Antibody Fv substitutions at an acidic site on a sigma-70 region 2 protein

A glutamate in the middle of an acidic helical stretch is the landmark of this site, with other carboxylates on one side and an isoleucine and a tyrosine on the other. The target is an RNA polymerase sigma-70 region 2 domain-containing protein from Candidatus Shapirobacteria, possibly just one domain of it. All structures and outcomes here were computed by a prediction model, not measured, and real binding may differ.

Target sequence: MTISKQIPNNKLQNTISDEEIIKMVVAGDEEKYGKIISRYEKRLKGFIKKLIGNNLEVDDIVEDSLILAYQNLRGFDAKQQFSSWILRIAHNKTVDYIKKKKPKLVGDDEITNYELRMKTKV

Starting Fv: VH: QVQLQQSGGGSVKPGGSLKLSCSASGFFGLKPRVSWVRQTPEKRLEWVASMEKDDTEYYPDTVKGRFTISRDTVKNIVYLQMSSLRSEDTAMYYCVRRYSHQVYWGQGTTVTVSS VL: DVLLTQTPLSLPVSLGEQASISCRSSQSLVDSYGNTRFEWYLQKPGQSPKLLIYKVSNRFSGVPDRFSGSGSGTDFTLKISRVEAEDLGIYYCFQTLNGRATFGGGTKLEIK

Numbering is sequential along each chain, not by an antibody scheme. The landmark glutamate, target E63, began with a salt bridge to heavy-chain K53 and a hydrogen bond to the backbone of heavy-chain S100, which also hydrogen-bonded to target D64. Heavy-chain L30, Y99 and Q102 gathered around target I67, while heavy-chain F27 and F28 met target Y70 and E31, respectively. Light-chain Y33 rested on target L56, and light-chain N35 hydrogen-bonded to target E57. Each variant was compared with the reference, the best design up to that point.

1. Heavy-chain S100→K with light-chain Y33→F gave a large predicted loss. The model could not place the variant reliably, so no new contacts could be read. A long lysine may not have fitted where the CDR-H3 serine met target E63 and D64, but CDR-L1 also lost a hydroxyl, and the effects could not be separated.

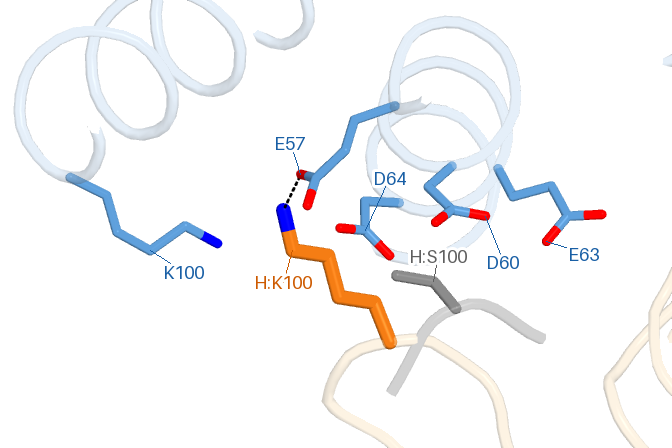
Heavy-chain S100→K is shown near target E57, D60, E63, D64 and K100, with the old side chain gray, the new one orange and target residues blue. Here and below, any dashes link polar atoms that lie close in one sampled model; the text goes by what most predictions agree on, which may be fewer bonds.

2. Light-chain Y33→M with light-chain R37→K was predicted to bind worse, again without a dependable pose. In CDR-L1, the tyrosine had lain against target L56, whereas the arginine had no stable partner. Trading a flat ring for a flexible chain may have weakened that packing, though neither substitution was tested alone.

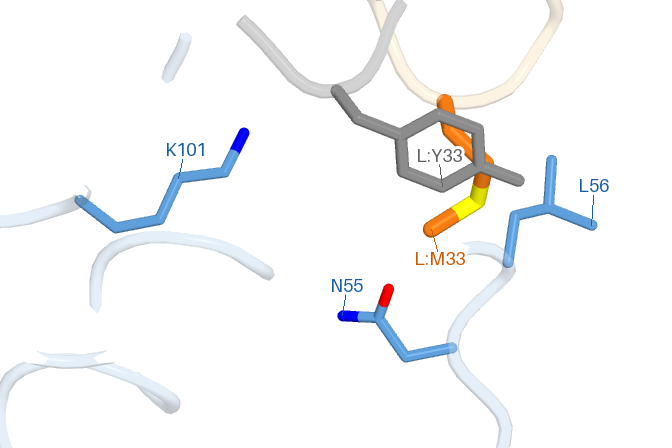
Light-chain Y33→M is shown with target N55, L56 and K101.

3. Heavy-chain E52→Q with light-chain R37→Y was superior by the score and became the reference. The new tyrosine hydrogen-bonded to target E57, while CDR-H2 position 52 made no lasting contact before or after. The pose shifted: heavy-chain K53 gained a salt bridge to target E41, light-chain Y33 reached target N54, light-chain N35 switched from target E57 to N55, and heavy-chain Y99 left target I67. Removing a negative charge near an acidic surface could have helped even without contact, but the credit belonged to the pair.

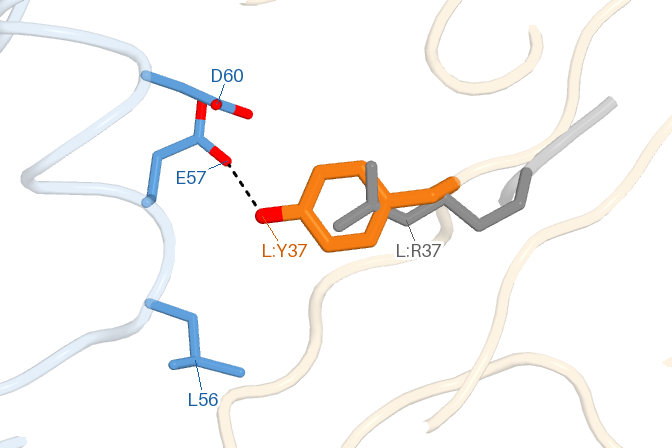
Light-chain R37→Y is shown with target L56, E57 and D60.

4. Heavy-chain K53→H brought a predicted loss. The CDR-H2 lysine had formed salt bridges with target E41 and E63; histidine touched target D59 and E63 and hydrogen-bonded to the latter. Being shorter and mostly neutral, it was probably a poor partner for these carboxylates.

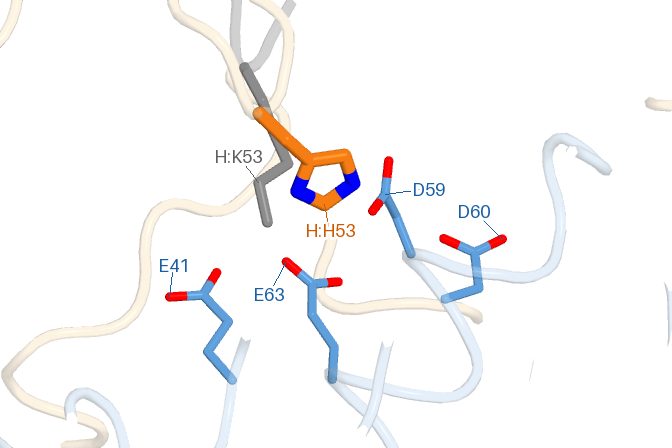
Heavy-chain K53→H is shown with target E41, D59, D60 and E63.

5. With heavy-chain S100→D, the design was predicted to bind far worse. The serine had sat against target D60 while hydrogen-bonding to E63 and D64, and the variant had no trustworthy pose. Aspartate presumably brought both extra bulk and a repelling charge into this acidic patch.

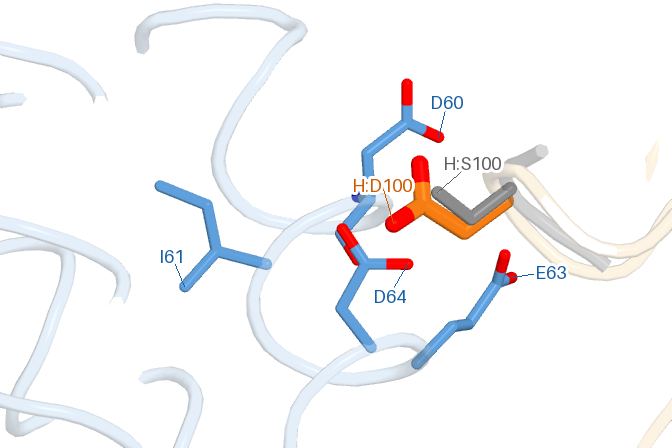
Heavy-chain S100→D, laid onto the earlier design's pose, is shown with target D60, I61, E63 and D64.

6. Heavy-chain Q102→Y produced a predicted gain and was carried forward. Glutamine at this CDR-H3 position had touched target I67, and tyrosine covered both I67 and D64. Nearby, heavy-chain Y99 regained target I67 and also met E63. The ring likely offered the isoleucine a broader nonpolar face while helping to seat the loop.

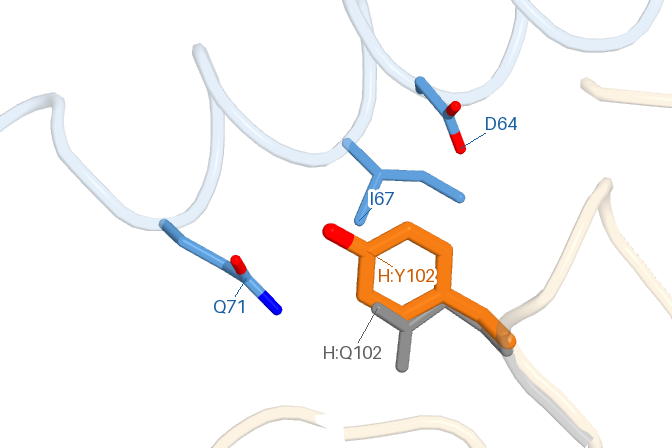
Heavy-chain Q102→Y is shown with target D64, I67 and Q71.

7. Heavy-chain K53→R with light-chain N58→D left the score about level, and the reference stood. Arginine gave up target E41 and formed salt bridges with D59, D60 and E63. In CDR-L2, aspartate turned a hydrogen bond with target K100 into a salt bridge. However, heavy-chain Y99 lost target E63 and heavy-chain Y102 lost target D64, which may have offset the new ion pairs.

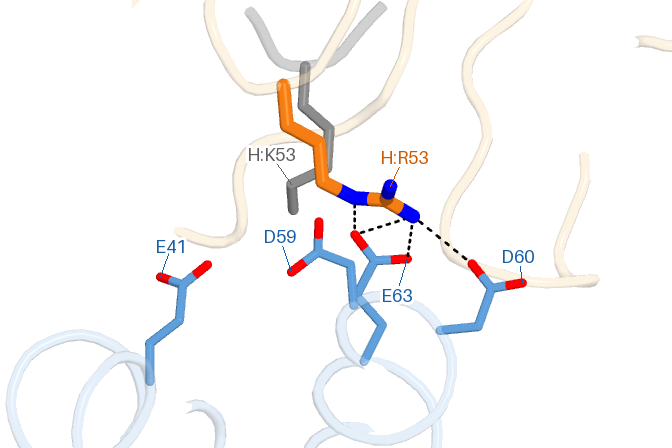
Heavy-chain K53→R is shown with target E41, D59, D60 and E63.

8. Heavy-chain S100→R was far inferior by the score. The serine's contacts with target D60, E63 and D64 gave way to an uncertain pose. Since a positive charge failed here as a negative one had, lack of room seemed the likelier explanation, with the loop backbone lying so close to the helix.

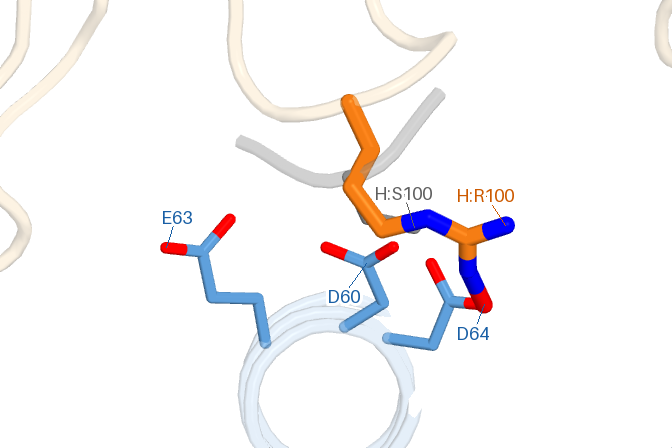
Heavy-chain S100→R is shown with target D60, E63 and D64.

9. A large predicted loss followed heavy-chain F28→K with heavy-chain S100→T. Locally both looked reasonable: the CDR-H1 lysine added a salt bridge to the existing contact with target E31, and threonine kept the serine's hydrogen bonds. Elsewhere, heavy-chain Q1 gained a backbone hydrogen bond to target Y70, but salt bridges from heavy-chain R33 to target D60 and heavy-chain K53 to target E41 disappeared, as did the hydrogen bond from light-chain Y33 to the target N54 backbone. Either threonine's extra methyl or the missing ring could have disturbed the fit.

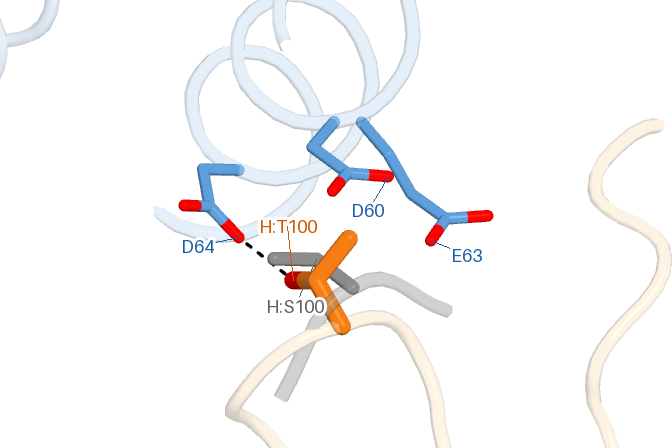
Heavy-chain S100→T is shown with target D60, E63 and D64.

10. Heavy-chain F27→H with heavy-chain S100→I was predicted to bind worse. In CDR-H1, phenylalanine had contacted target Y33, I67 and Y70, but histidine met only E31. Isoleucine lay against target D60, E63 and D64 without the serine's hydrogen bonds. In the shifted pose, heavy-chain F28 reached target I67 and heavy-chain Y102 replaced H101 in hydrogen-bonding to target D64, while the heavy-chain R33 bridge to target D60 and K53 bridge to target E41 were lost. Weaker nonpolar packing and crowding under CDR-H3 were both plausible causes.

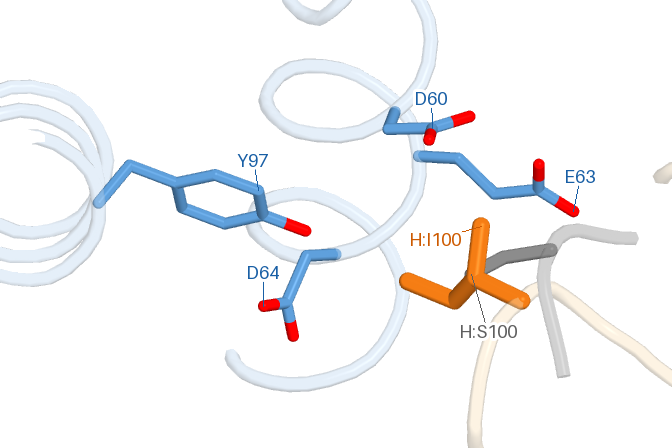
Heavy-chain S100→I is shown with target D60, E63, D64 and Y97.

11. Heavy-chain F28→T with heavy-chain L30→R was inferior by the score. Threonine only grazed target E31. Arginine, also in CDR-H1, kept the leucine's contacts with target I37 and E63 and added salt bridges to E41, D59 and E63. Heavy-chain F27, K53 and Y104 gained target L66, D59 and Q71, respectively, but the same contacts vanished as in variant 9. The arginine may have competed with its basic neighbours for carboxylates, or the lost ring may have mattered more.

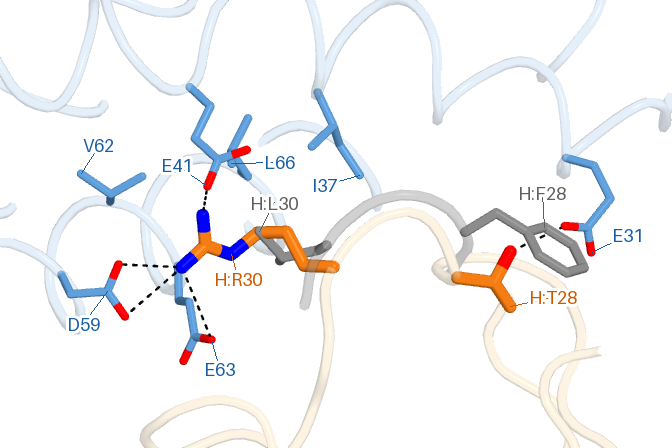
Heavy-chain L30→R and F28→T are shown with target E31, I37, E41, D59, V62, E63 and L66.

12. Heavy-chain K53→R alone made no appreciable predicted difference and was not kept. It held target E63 and exchanged E41 for D60, suggesting that either long, positive side chain served here. By comparison, light-chain N58→D had apparently added little in variant 7.

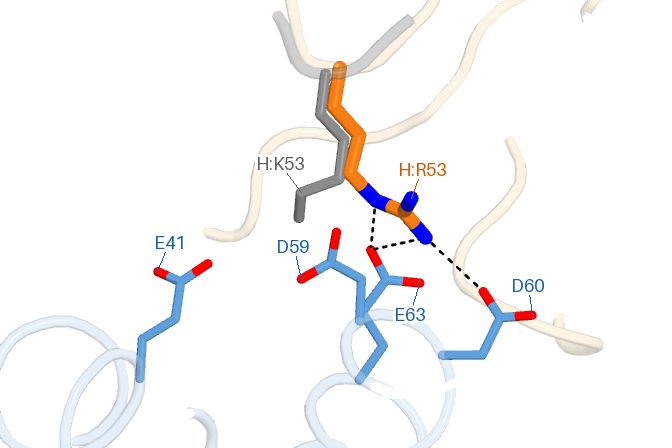
Heavy-chain K53→R is shown with target E41, D59, D60 and E63.

13. Heavy-chain F28→Y with heavy-chain Y99→W was roughly even with the reference, which stayed in place. The new tyrosine left target E31 and merely brushed G34 and I37, while tryptophan kept the CDR-H3 contacts with target E63 and I67. These aromatic exchanges appeared tolerable together, but the larger ring found no new partner.

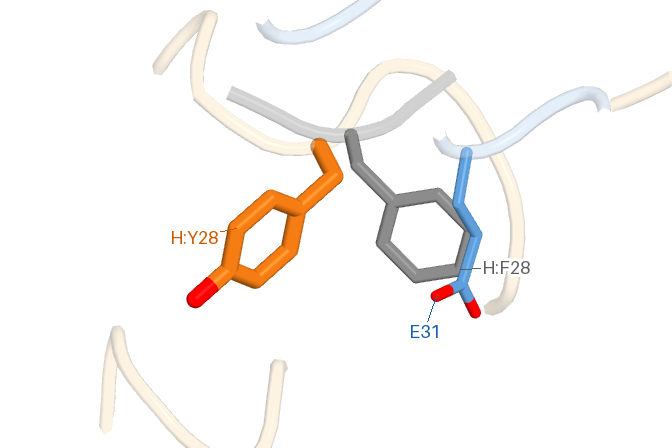
Heavy-chain F28→Y is shown with target E31.

14. Heavy-chain S100→A with light-chain Y37→R was predicted to bind better and became the reference. Alanine retained the contact with target D60 and the backbone hydrogen bond to E63, giving up the bond to D64. Heavy-chain Y102 now hydrogen-bonded to target D64, while heavy-chain H101 switched to simply resting against it. The restored light-chain arginine, unpaired at the start, replaced the tyrosine's hydrogen bond with salt bridges to target E57 and D60, and light-chain Y33 lost its bond to the target N54 backbone. Neither substitution was isolated, but the serine hydroxyl appeared dispensable in this setting.

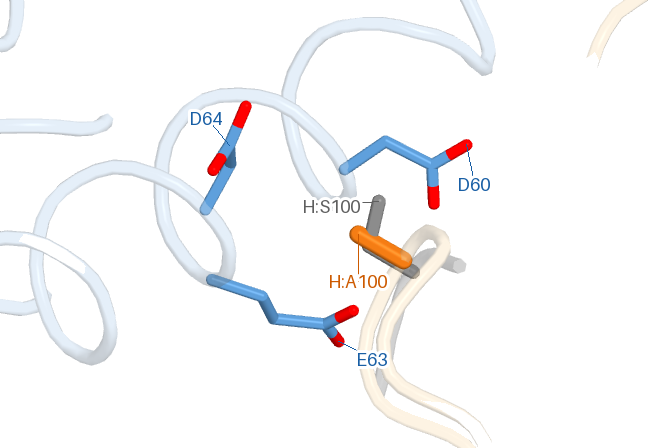
Heavy-chain S100→A is shown with target D60, E63 and D64.

Variant 14 was the best overall, with a confidently modelled interface and a large predicted gain over the start. It carried heavy-chain E52→Q, S100→A and Q102→Y, with the light chain back at its original sequence.

Final Fv: VH: QVQLQQSGGGSVKPGGSLKLSCSASGFFGLKPRVSWVRQTPEKRLEWVASMQKDDTEYYPDTVKGRFTISRDTVKNIVYLQMSSLRSEDTAMYYCVRRYAHYVYWGQGTTVTVSS VL: DVLLTQTPLSLPVSLGEQASISCRSSQSLVDSYGNTRFEWYLQKPGQSPKLLIYKVSNRFSGVPDRFSGSGSGTDFTLKISRVEAEDLGIYYCFQTLNGRATFGGGTKLEIK

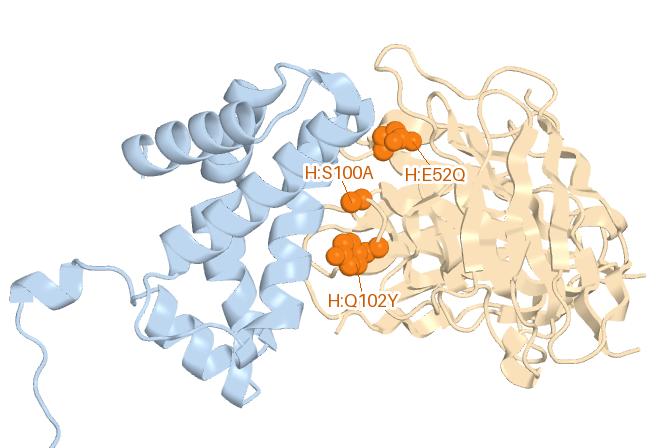
The final complex is shown with the target pale blue, the binder pale orange and side chains that differ from the start as orange spheres.

For this target, the predictions favor a small residue, alanine or serine, at heavy-chain 100, where the backbone meets target E63. They favor long, positive side chains around it: lysine or arginine at heavy-chain 53 and, as in the final model, heavy-chain R33 against target D60 and E63, light-chain R37 against target E57 and D60, and light-chain K55 against target E57. Aromatic rings at heavy-chain 27, 99 and 102 suit target I67 and its neighbours, with the clearest evidence for tyrosine at 102. Heavy-chain F28 and L30 and light-chain Y33 are reasonable to retain, as is neutral heavy-chain Q52, though all were tested only in pairs. The predictions argue against larger or charged residues at heavy-chain 100, histidine at heavy-chain 53, and adding salt bridges at the expense of existing packing.